# A nanobody against an Actinomadura acyl carrier protein

The target was an acyl carrier protein from Actinomadura, possibly a single domain of it. The binding site was a mostly helical surface where exposed hydrophobic side chains lay among acidic ones. Everything said here about binding, structures and outcomes alike, was computed rather than measured.

Target sequence: MDGGQAHKLVAQAIERLTPDVDLGTLDDQADLRDELALDSIDFLVFVDMIGKQVGHLIQEYDYPVLTTVGGCVDYLQEQGSGSYVHTWS

Starting nanobody: QVKLEESGGGSVQAGGSLRLSCAASGHILSLYIMGWFRQVPGKEREGVARILSRGGATWYADSVRDRFTISQDNAKNTVYLQMNSLKLEDTAIYYCTLVNIDDDYSYRSAEVWGQGTQVTVSS

The predicted pose of the binder on its target:
Amino acid sequence: MDGGQAHKLVAQAIERLTPDVDLGTLDDQADLRDELALDSIDFLVFVDMIGKQVGHLIQEYDYPVLTTVGGCVDYLQEQGSGSYVHTWS
Amino acid sequence: QVKLEESGGGSVQAGGSLRLSCAASGHILSLYIMGWFRQVPGKEREGVARILSRGGATWYADSVRDRFTISQDNAKNTVYLQMNSLKLEDTAIYYCTLVNIDDDYSYRSAEVWGQGTQVTVSS
Repeated sequence: MDGGQAHKLVAQAIERLTPDVDLGTLDDQADLRDELALDSIDFLVFVDMIGKQVGHLIQEYDYPVLTTVGGCVDYLQEQGSGSYVHTWS
Repeated sequence: QVKLEESGGGSVQAGGSLRLSCAASGHILSLYIMGWFRQVPGKEREGVARILSRGGATWYADSVRDRFTISQDNAKNTVYLQMNSLKLEDTAIYYCTLVNIDDDYSYRSAEVWGQGTQVTVSS
């Protein structure tokens, strides 16, 4: 999916969790857990929402990427485009 | 209603290991989060670890990261907490918890709590 689509999906997931937050003012590199005061349940629910959008389970090594809006957008673009995750190094 | 049955607590010397178990039964959805809180009497409860039923995503408190491991057996709706390198400050009552997550991601209903199991770490 393209970046605009990915950003919209991330925004929708965040609005589901914290409907009072204005995402237009959130730094794409800010830690979502800190900026939105997400507890552990909120974060795990968010991980499930993103996994549902990409159609597969999210591996623990990808969790650090999902802590920012920019990271989530990048993740959705790579996974939603049908790109394969390979270990080259 | 959901019932939680905890086991595996006890006494151990510092540096030792314990494994806690918690089995859930009753009205359990396919998507839920189970986990562990702990409480030192007279202090507030603190989260220890949680695991998501779908796919096994985990969360750990910083104080236990790399020492404790949460895992699950989804066929039995059971979670385990492997506690290694135990410290005196890990002494607490450990409570198993479960929260069901509806299909529309509604999960603000009350989290279910077990009766607690004592973990005591001595020098």

Numbering runs sequentially along each chain, without an antibody scheme, and residues belong to the binder unless marked as the target's.

All three binding loops touched the site at the start. Ile33 in CDR1, Trp59 in CDR2, and Val99 and Ile101 in CDR3 covered a hydrophobic patch formed by target Ile41, Leu44 and Val45. Around it, Arg54 formed a salt bridge with target Asp48, as did Arg108 with target Asp42.

## The loops around target Asp48

Candidate 1 changed Leu52 to Ile and Thr58 to Val, both in CDR2, and its predicted affinity rose. Leu52 had rested against target Asp48, and Ile52 reached target Leu44 as well, a suitable partner for a nonpolar side chain. Val58 gave up threonine's hydrogen bond to target Glu60. In CDR3, Asp103 gained a salt bridge to target Lys52, while Tyr107 lost its hydrogen bond to target Asp42. Neither mutation could be credited alone, and both entered the running best.

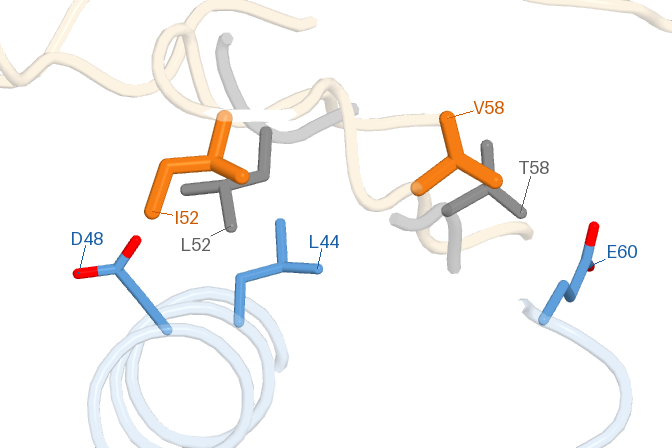
Leu52 to Ile and Thr58 to Val beside target Leu44, Asp48 and Glu60, with old side chains gray, new ones orange and target residues blue. Dashes in these pictures mark polar contacts in a single prediction; only those that persist from model to model count as bonds in the text.

Were the binder to take on Gly55 to Leu, Tyr105 to Val and Ser109 to Arg, as candidate 2 did, the expected result would be better binding. In CDR2, Gly55 had only grazed target Leu57, whereas Leu55 lay against target Gly51 and Leu57 and made a backbone hydrogen bond to target Asp48. In CDR3, Ser109 had lacked a steady partner, but Arg109 paired with target Asp39 and Asp42 and leaned on target Ile41. These gains plausibly outweighed the loss of Tyr105's contacts with target Val45, Asp48, Met49 and Lys52, although Val105 merely brushed target Arg16. All three mutations were carried forward.

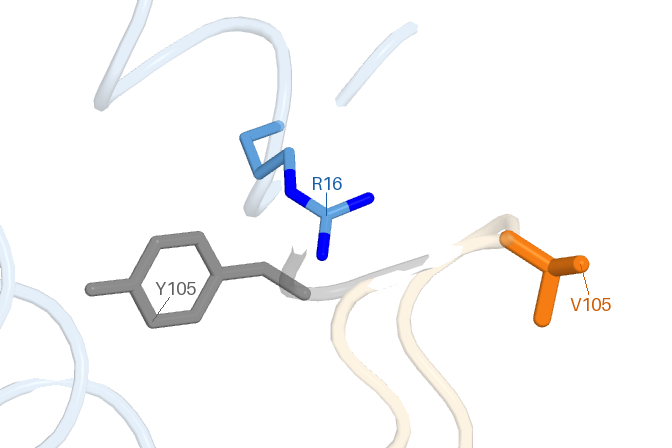
Tyr105 to Val near target Arg16, with the old binder laid onto the new pose.

After Gly56 to Arg and Val58 to Ile in CDR2, candidate 3 had far lower predicted affinity than the running best. Gly56 had skimmed target Leu57, and Val58 had made a backbone hydrogen bond to target Tyr63. The candidate could not be placed reliably, so its contacts were unknown. The loop may have needed glycine's flexibility, but the mutations were not separated, and both were dropped.

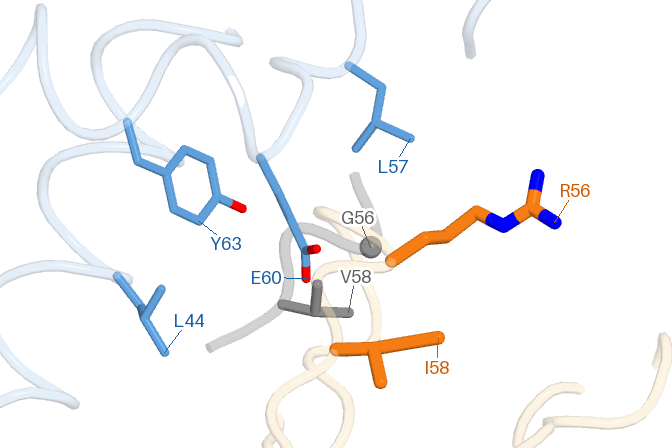
Gly56 to Arg and Val58 to Ile with target Leu44, Leu57, Glu60 and Tyr63.

## The hydrophobic patch

Through Ile52 to Trp and Tyr107 to Leu, candidate 4 saw its modelled affinity fall sharply. Trp52 kept isoleucine's partners, target Val45 and Asp48, and added target Leu44. In CDR3, however, Leu107 replaced neither tyrosine's packing against target Leu17 and Val45 nor its hydrogen bond to target Asp42. The binder shifted, and Arg50 left target Ser40 for target Asp39 and Asp42. Either the added bulk or the missing tyrosine could have been responsible, and neither mutation was kept.

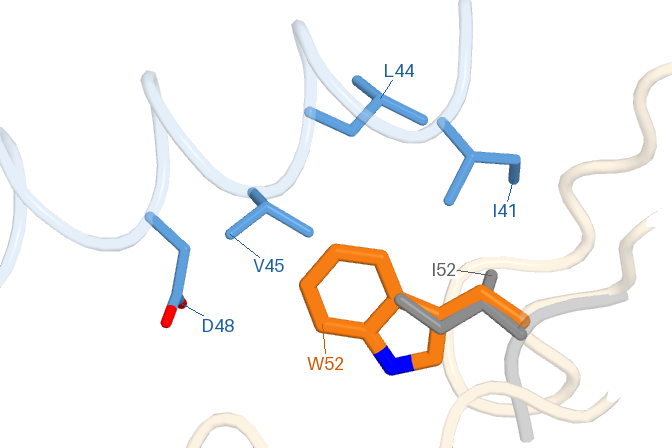
Ile52 to Trp with target Ile41, Leu44, Val45 and Asp48, the old binder laid onto the new pose.

Were Ile33 to Val and Ile52 to Leu adopted, as in candidate 5, the prediction would be a large loss of binding. Val33 still touched target Ile41 but no longer reached target Leu44, while Leu52 met target Leu44 in place of target Val45 and Asp48. The binder shifted again, with the same exchange of partners at Arg50, so new salt bridges alone were evidently no sign of a better interface. The running best stood.

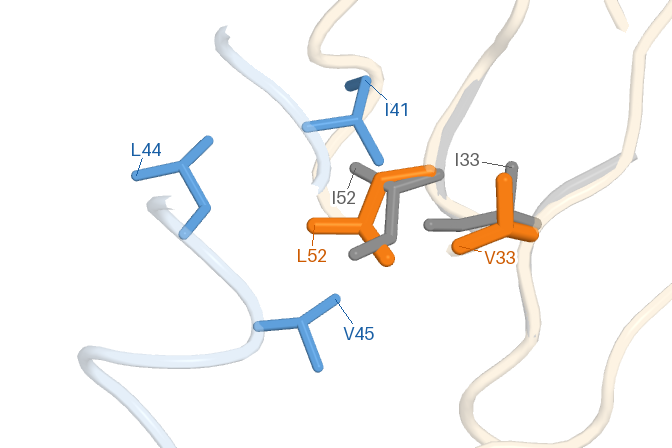
Ile33 to Val and Ile52 to Leu with target Ile41, Leu44 and Val45, the old binder laid onto the new pose.

After Leu31 to Phe, Ile101 to Phe and Tyr107 to Gln, computed affinity was far lower for candidate 6. Leu31 in CDR1 had hardly met target Asp48, but Ile101 and Tyr107 had both covered target Val45. No dependable pose emerged, and the mutations were discarded. Replacing that cover with a bulkier ring and a polar amide may have spoiled the fit.

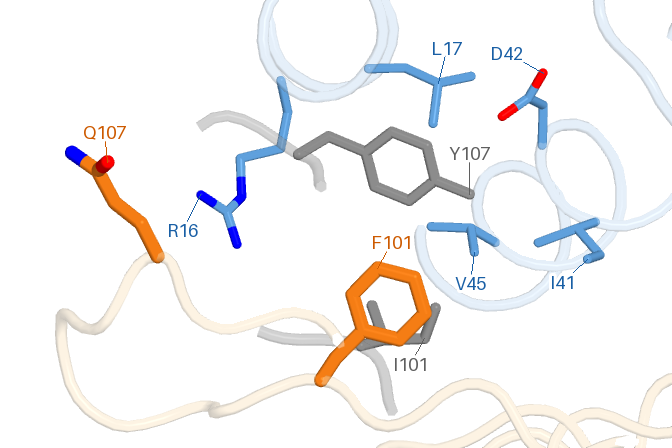
Ile101 to Phe and Tyr107 to Gln, laid onto the earlier pose, with target Arg16, Leu17, Ile41, Asp42 and Val45.

## The charged rim

Candidate 7 was modified through Leu55 to Arg, Asp102 to Asn and Asp104 to Glu, and its predicted affinity dropped steeply. Arg55 traded leucine's packing for a salt bridge to target Asp48 and a hydrogen bond to target Tyr63. In CDR3, Asn102 gained a backbone hydrogen bond to target Arg16, which position 104 only grazed before and after. The binder moved, and Ile52 lost target Val45 and Asp48. The new polar contacts apparently did not repay the lost packing, and nothing was retained.

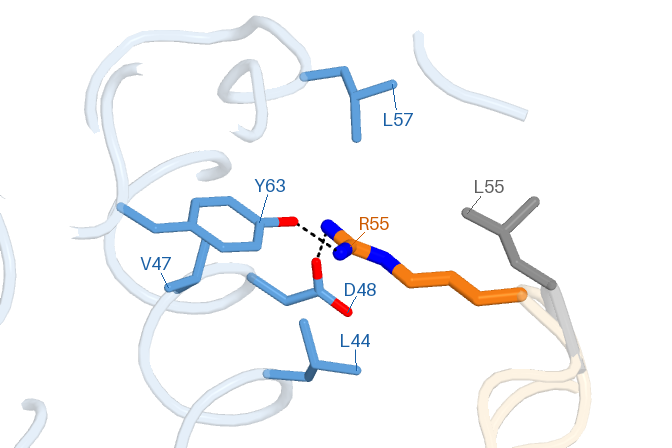
Leu55 to Arg with target Leu44, Val47, Asp48, Leu57 and Tyr63, the old binder laid onto the new pose.

Were the binder given Arg50 to Leu, Asp104 to Trp and Arg109 to Tyr, as in candidate 8, much weaker binding would be expected. Leu50 in CDR2 touched target Ser40 and Ile41 but could not supply arginine's hydrogen bond to the serine. Neither Trp104 nor Tyr109 found a lasting partner, and the salt bridges from position 109 to target Asp39 and Asp42 vanished. Removing positive charge beside these acids was a likely cost, though it was not isolated. The running best was unchanged.

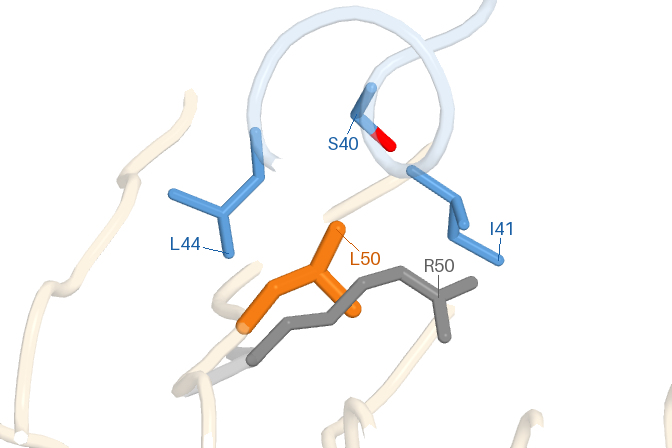
Arg50 to Leu with target Ser40, Ile41 and Leu44.

## Aliphatic side chains on and beside the patch

After Ile33 to Val alone, candidate 9 had higher predicted affinity and became the running best. The shorter side chain kept target Ile41 and released target Leu44, against which Arg50 now settled. Trimming one carbon may have made room for the arginine. Candidate 5 differed from this design only by Leu52, which placed its loss on that leucine, at least alongside Val33.

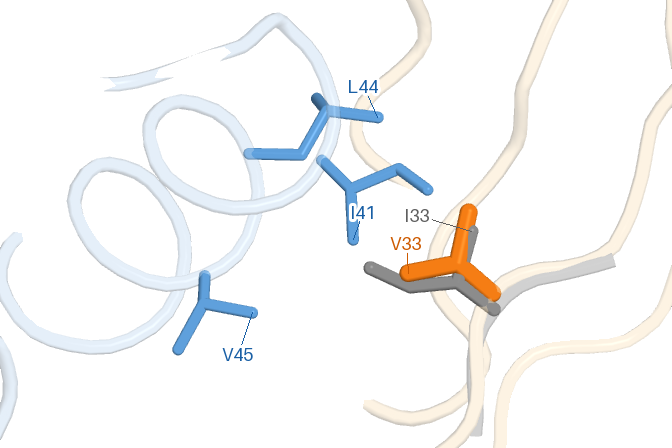
Ile33 to Val with target Ile41, Leu44 and Val45.

It was through Val58 to Tyr that candidate 10 was made, and its modelled affinity fell. The backbone hydrogen bond to target Tyr63 survived and the ring lay against target Glu60, but Arg50 lost target Leu44. A gain at the edge may thus have disturbed more central packing. Val58 stayed.

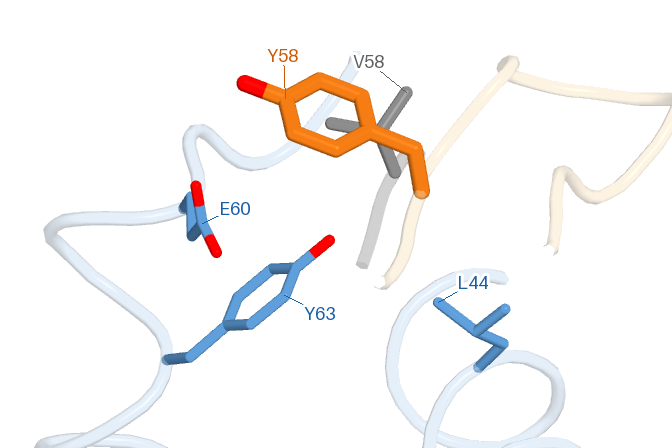
Val58 to Tyr with target Leu44, Glu60 and Tyr63.

Were the binder to accept Ile101 to Leu, as candidate 11 did, the computed result would be a large loss of binding. Ile101 had sat against target Val45, which Leu101 scarcely reached. Arg50 also lost target Leu44, and Asp103 its backbone hydrogen bond to target Arg16. Because leucine and isoleucine are isomers, the position of the branch seemed to matter more than hydrophobicity. Ile101 was retained.

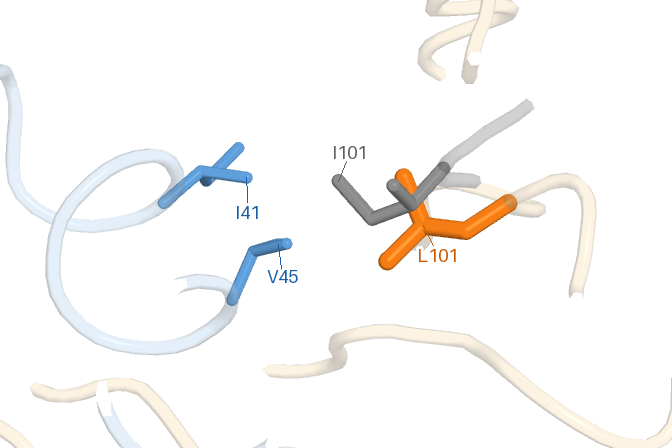
Ile101 to Leu with target Ile41 and Val45.

## Loop charges and positions around the contact surface

After Arg54 to Asp and Glu111 to Arg, predicted affinity was much lower for candidate 12, which was set aside. Arg54 had formed a salt bridge with target Asp48, despite lying near the like charge of target Lys52. Glu111 in CDR3 had made no steady contact. Aspartate might have been repelled by target Asp48, but there was no trustworthy pose to confirm this.

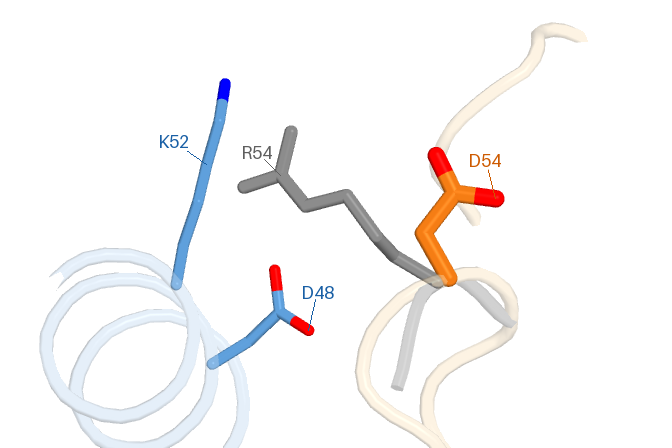
Arg54 to Asp, laid onto the earlier pose, with target Asp48 and Lys52.

Through Leu29 to Ala in CDR1 and Glu111 to Arg, candidate 13 fell far below the running best in computed affinity. Its placement was uncertain, and neither original residue had steadily touched the target, so contacts did not explain the loss. Both mutations were dropped.

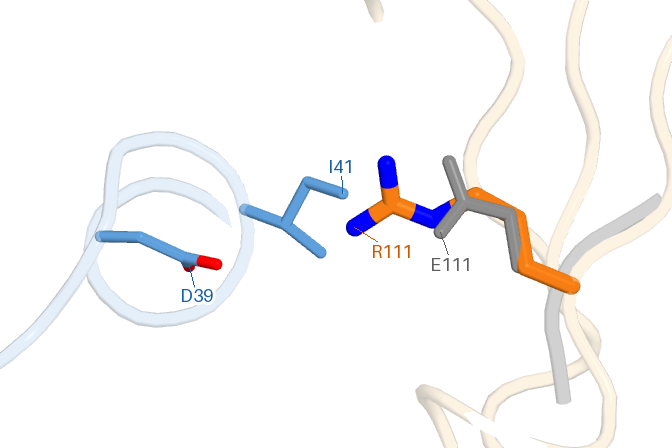
Glu111 to Arg, laid onto the earlier pose, with target Asp39 and Ile41.

Were Asn100 to Gly the only mutation, as in candidate 14, binding would be expected to weaken greatly. Asn100 had no regular target partner, yet without it no reliable pose was found. It lay between Val99 and Ile101, so glycine may have loosened the stretch of CDR3 that presented them to the patch. Asn100 stayed.

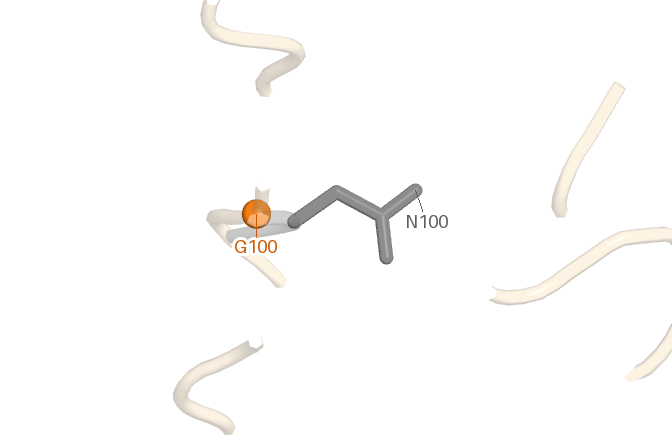
Asn100 to Gly, laid onto the earlier pose, with no target residue close enough to draw.

After Arg54 to Asp and Val99 to Asp, modelled affinity was far lower for candidate 15, which had no convincing pose and was not kept. In the earlier arrangement, one new carboxylate would have faced target Asp48 and the other would have replaced valine against target Ile41. Charge repulsion and the cost of burying a charge were both plausible causes.

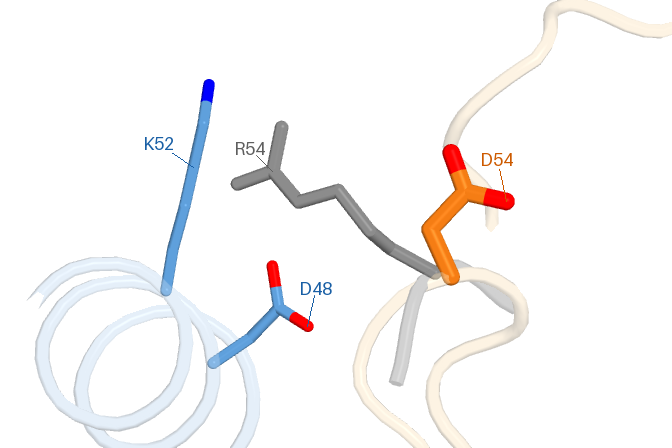
Arg54 to Asp, laid onto the earlier pose, beside target Asp48 and Lys52.

Candidate 16 was altered through Leu31 to Ile and Val99 to Asp, and its predicted affinity fell steeply. Leu31 had only brushed target Asp48, so a charge against target Ile41 was the likelier cause. With no dependable pose and no separate test, that remained an inference, and the running best held.

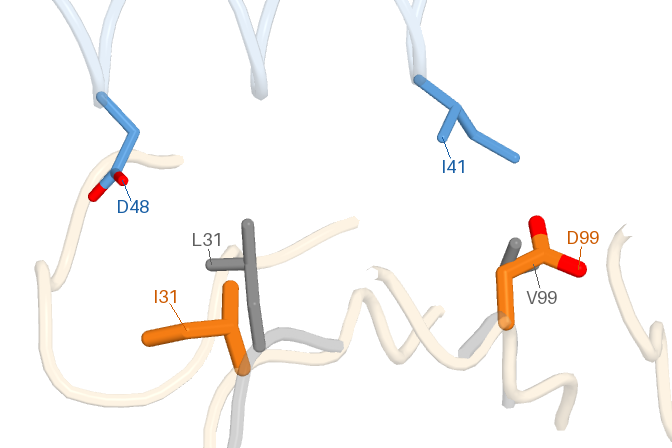
Leu31 to Ile and Val99 to Asp, laid onto the earlier pose, with target Ile41 and Asp48.

Were the binder to combine Leu31 to Ile, Arg54 to Asp and Glu111 to Arg, as in candidate 17, the prediction would be far weaker binding. This candidate lacked the arginine that had paired with target Asp48, could not be placed with confidence, and was discarded. Each mutation had appeared in other large losses, but never alone.

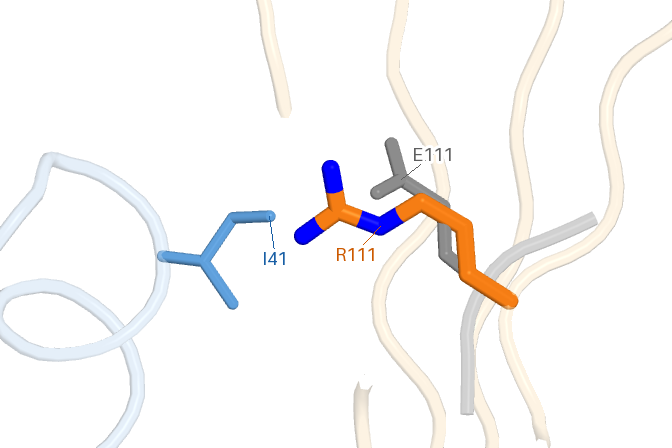
Glu111 to Arg, laid onto the earlier pose, with target Ile41.

## The whole interface

Candidate 9 was the best overall, with a confidently modelled interface and far better predicted binding than the start. It carried Ile33 to Val, Leu52 to Ile, Gly55 to Leu, Thr58 to Val, Tyr105 to Val and Ser109 to Arg.

Final sequence: QVKLEESGGGSVQAGGSLRLSCAASGHILSLYVMGWFRQVPGKEREGVARIISRLGAVWYADSVRDRFTISQDNAKNTVYLQMNSLKLEDTAIYYCTLVNIDDDVSYRRAEVWGQGTQVTVSS

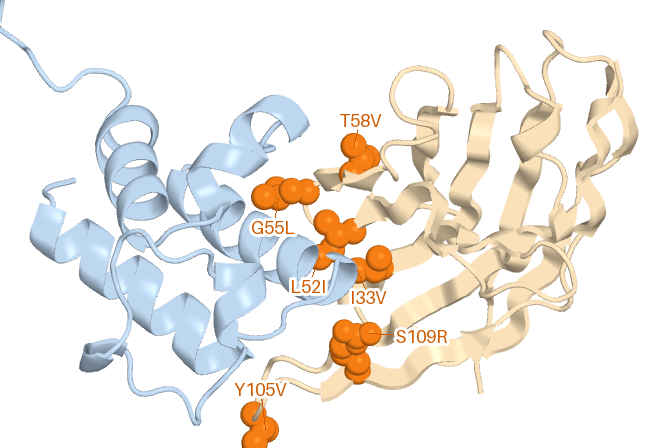
The final complex, with the target pale blue, the binder pale orange and side chains that differ from the start as orange spheres.

The predictions favored compact, beta-branched side chains on the hydrophobic patch: Val33 and Val99 against target Ile41, and Ile52 and Ile101 against target Val45. The evidence was most direct at positions 33, 52 and 101. Around them, the favored design set Trp59 against target Leu44, Leu55 against target Gly51, and Tyr107 where it could both pack and hydrogen bond to target Asp42. Arginines served the polar rim, with Arg50 at target Ser40, Arg54 at target Asp48, Arg109 at target Asp39 and Asp42, and framework Arg65 at target Glu60.

The predictions disfavored leucine at 52 or 101, tyrosine at 58 and glycine at 100. Less certainly, since these mutations came in combinations, they also argued against aspartate at 54 or 99, arginine at 111, added bulk over target Val45, and giving up Tyr107 or the arginines at 50 and 109.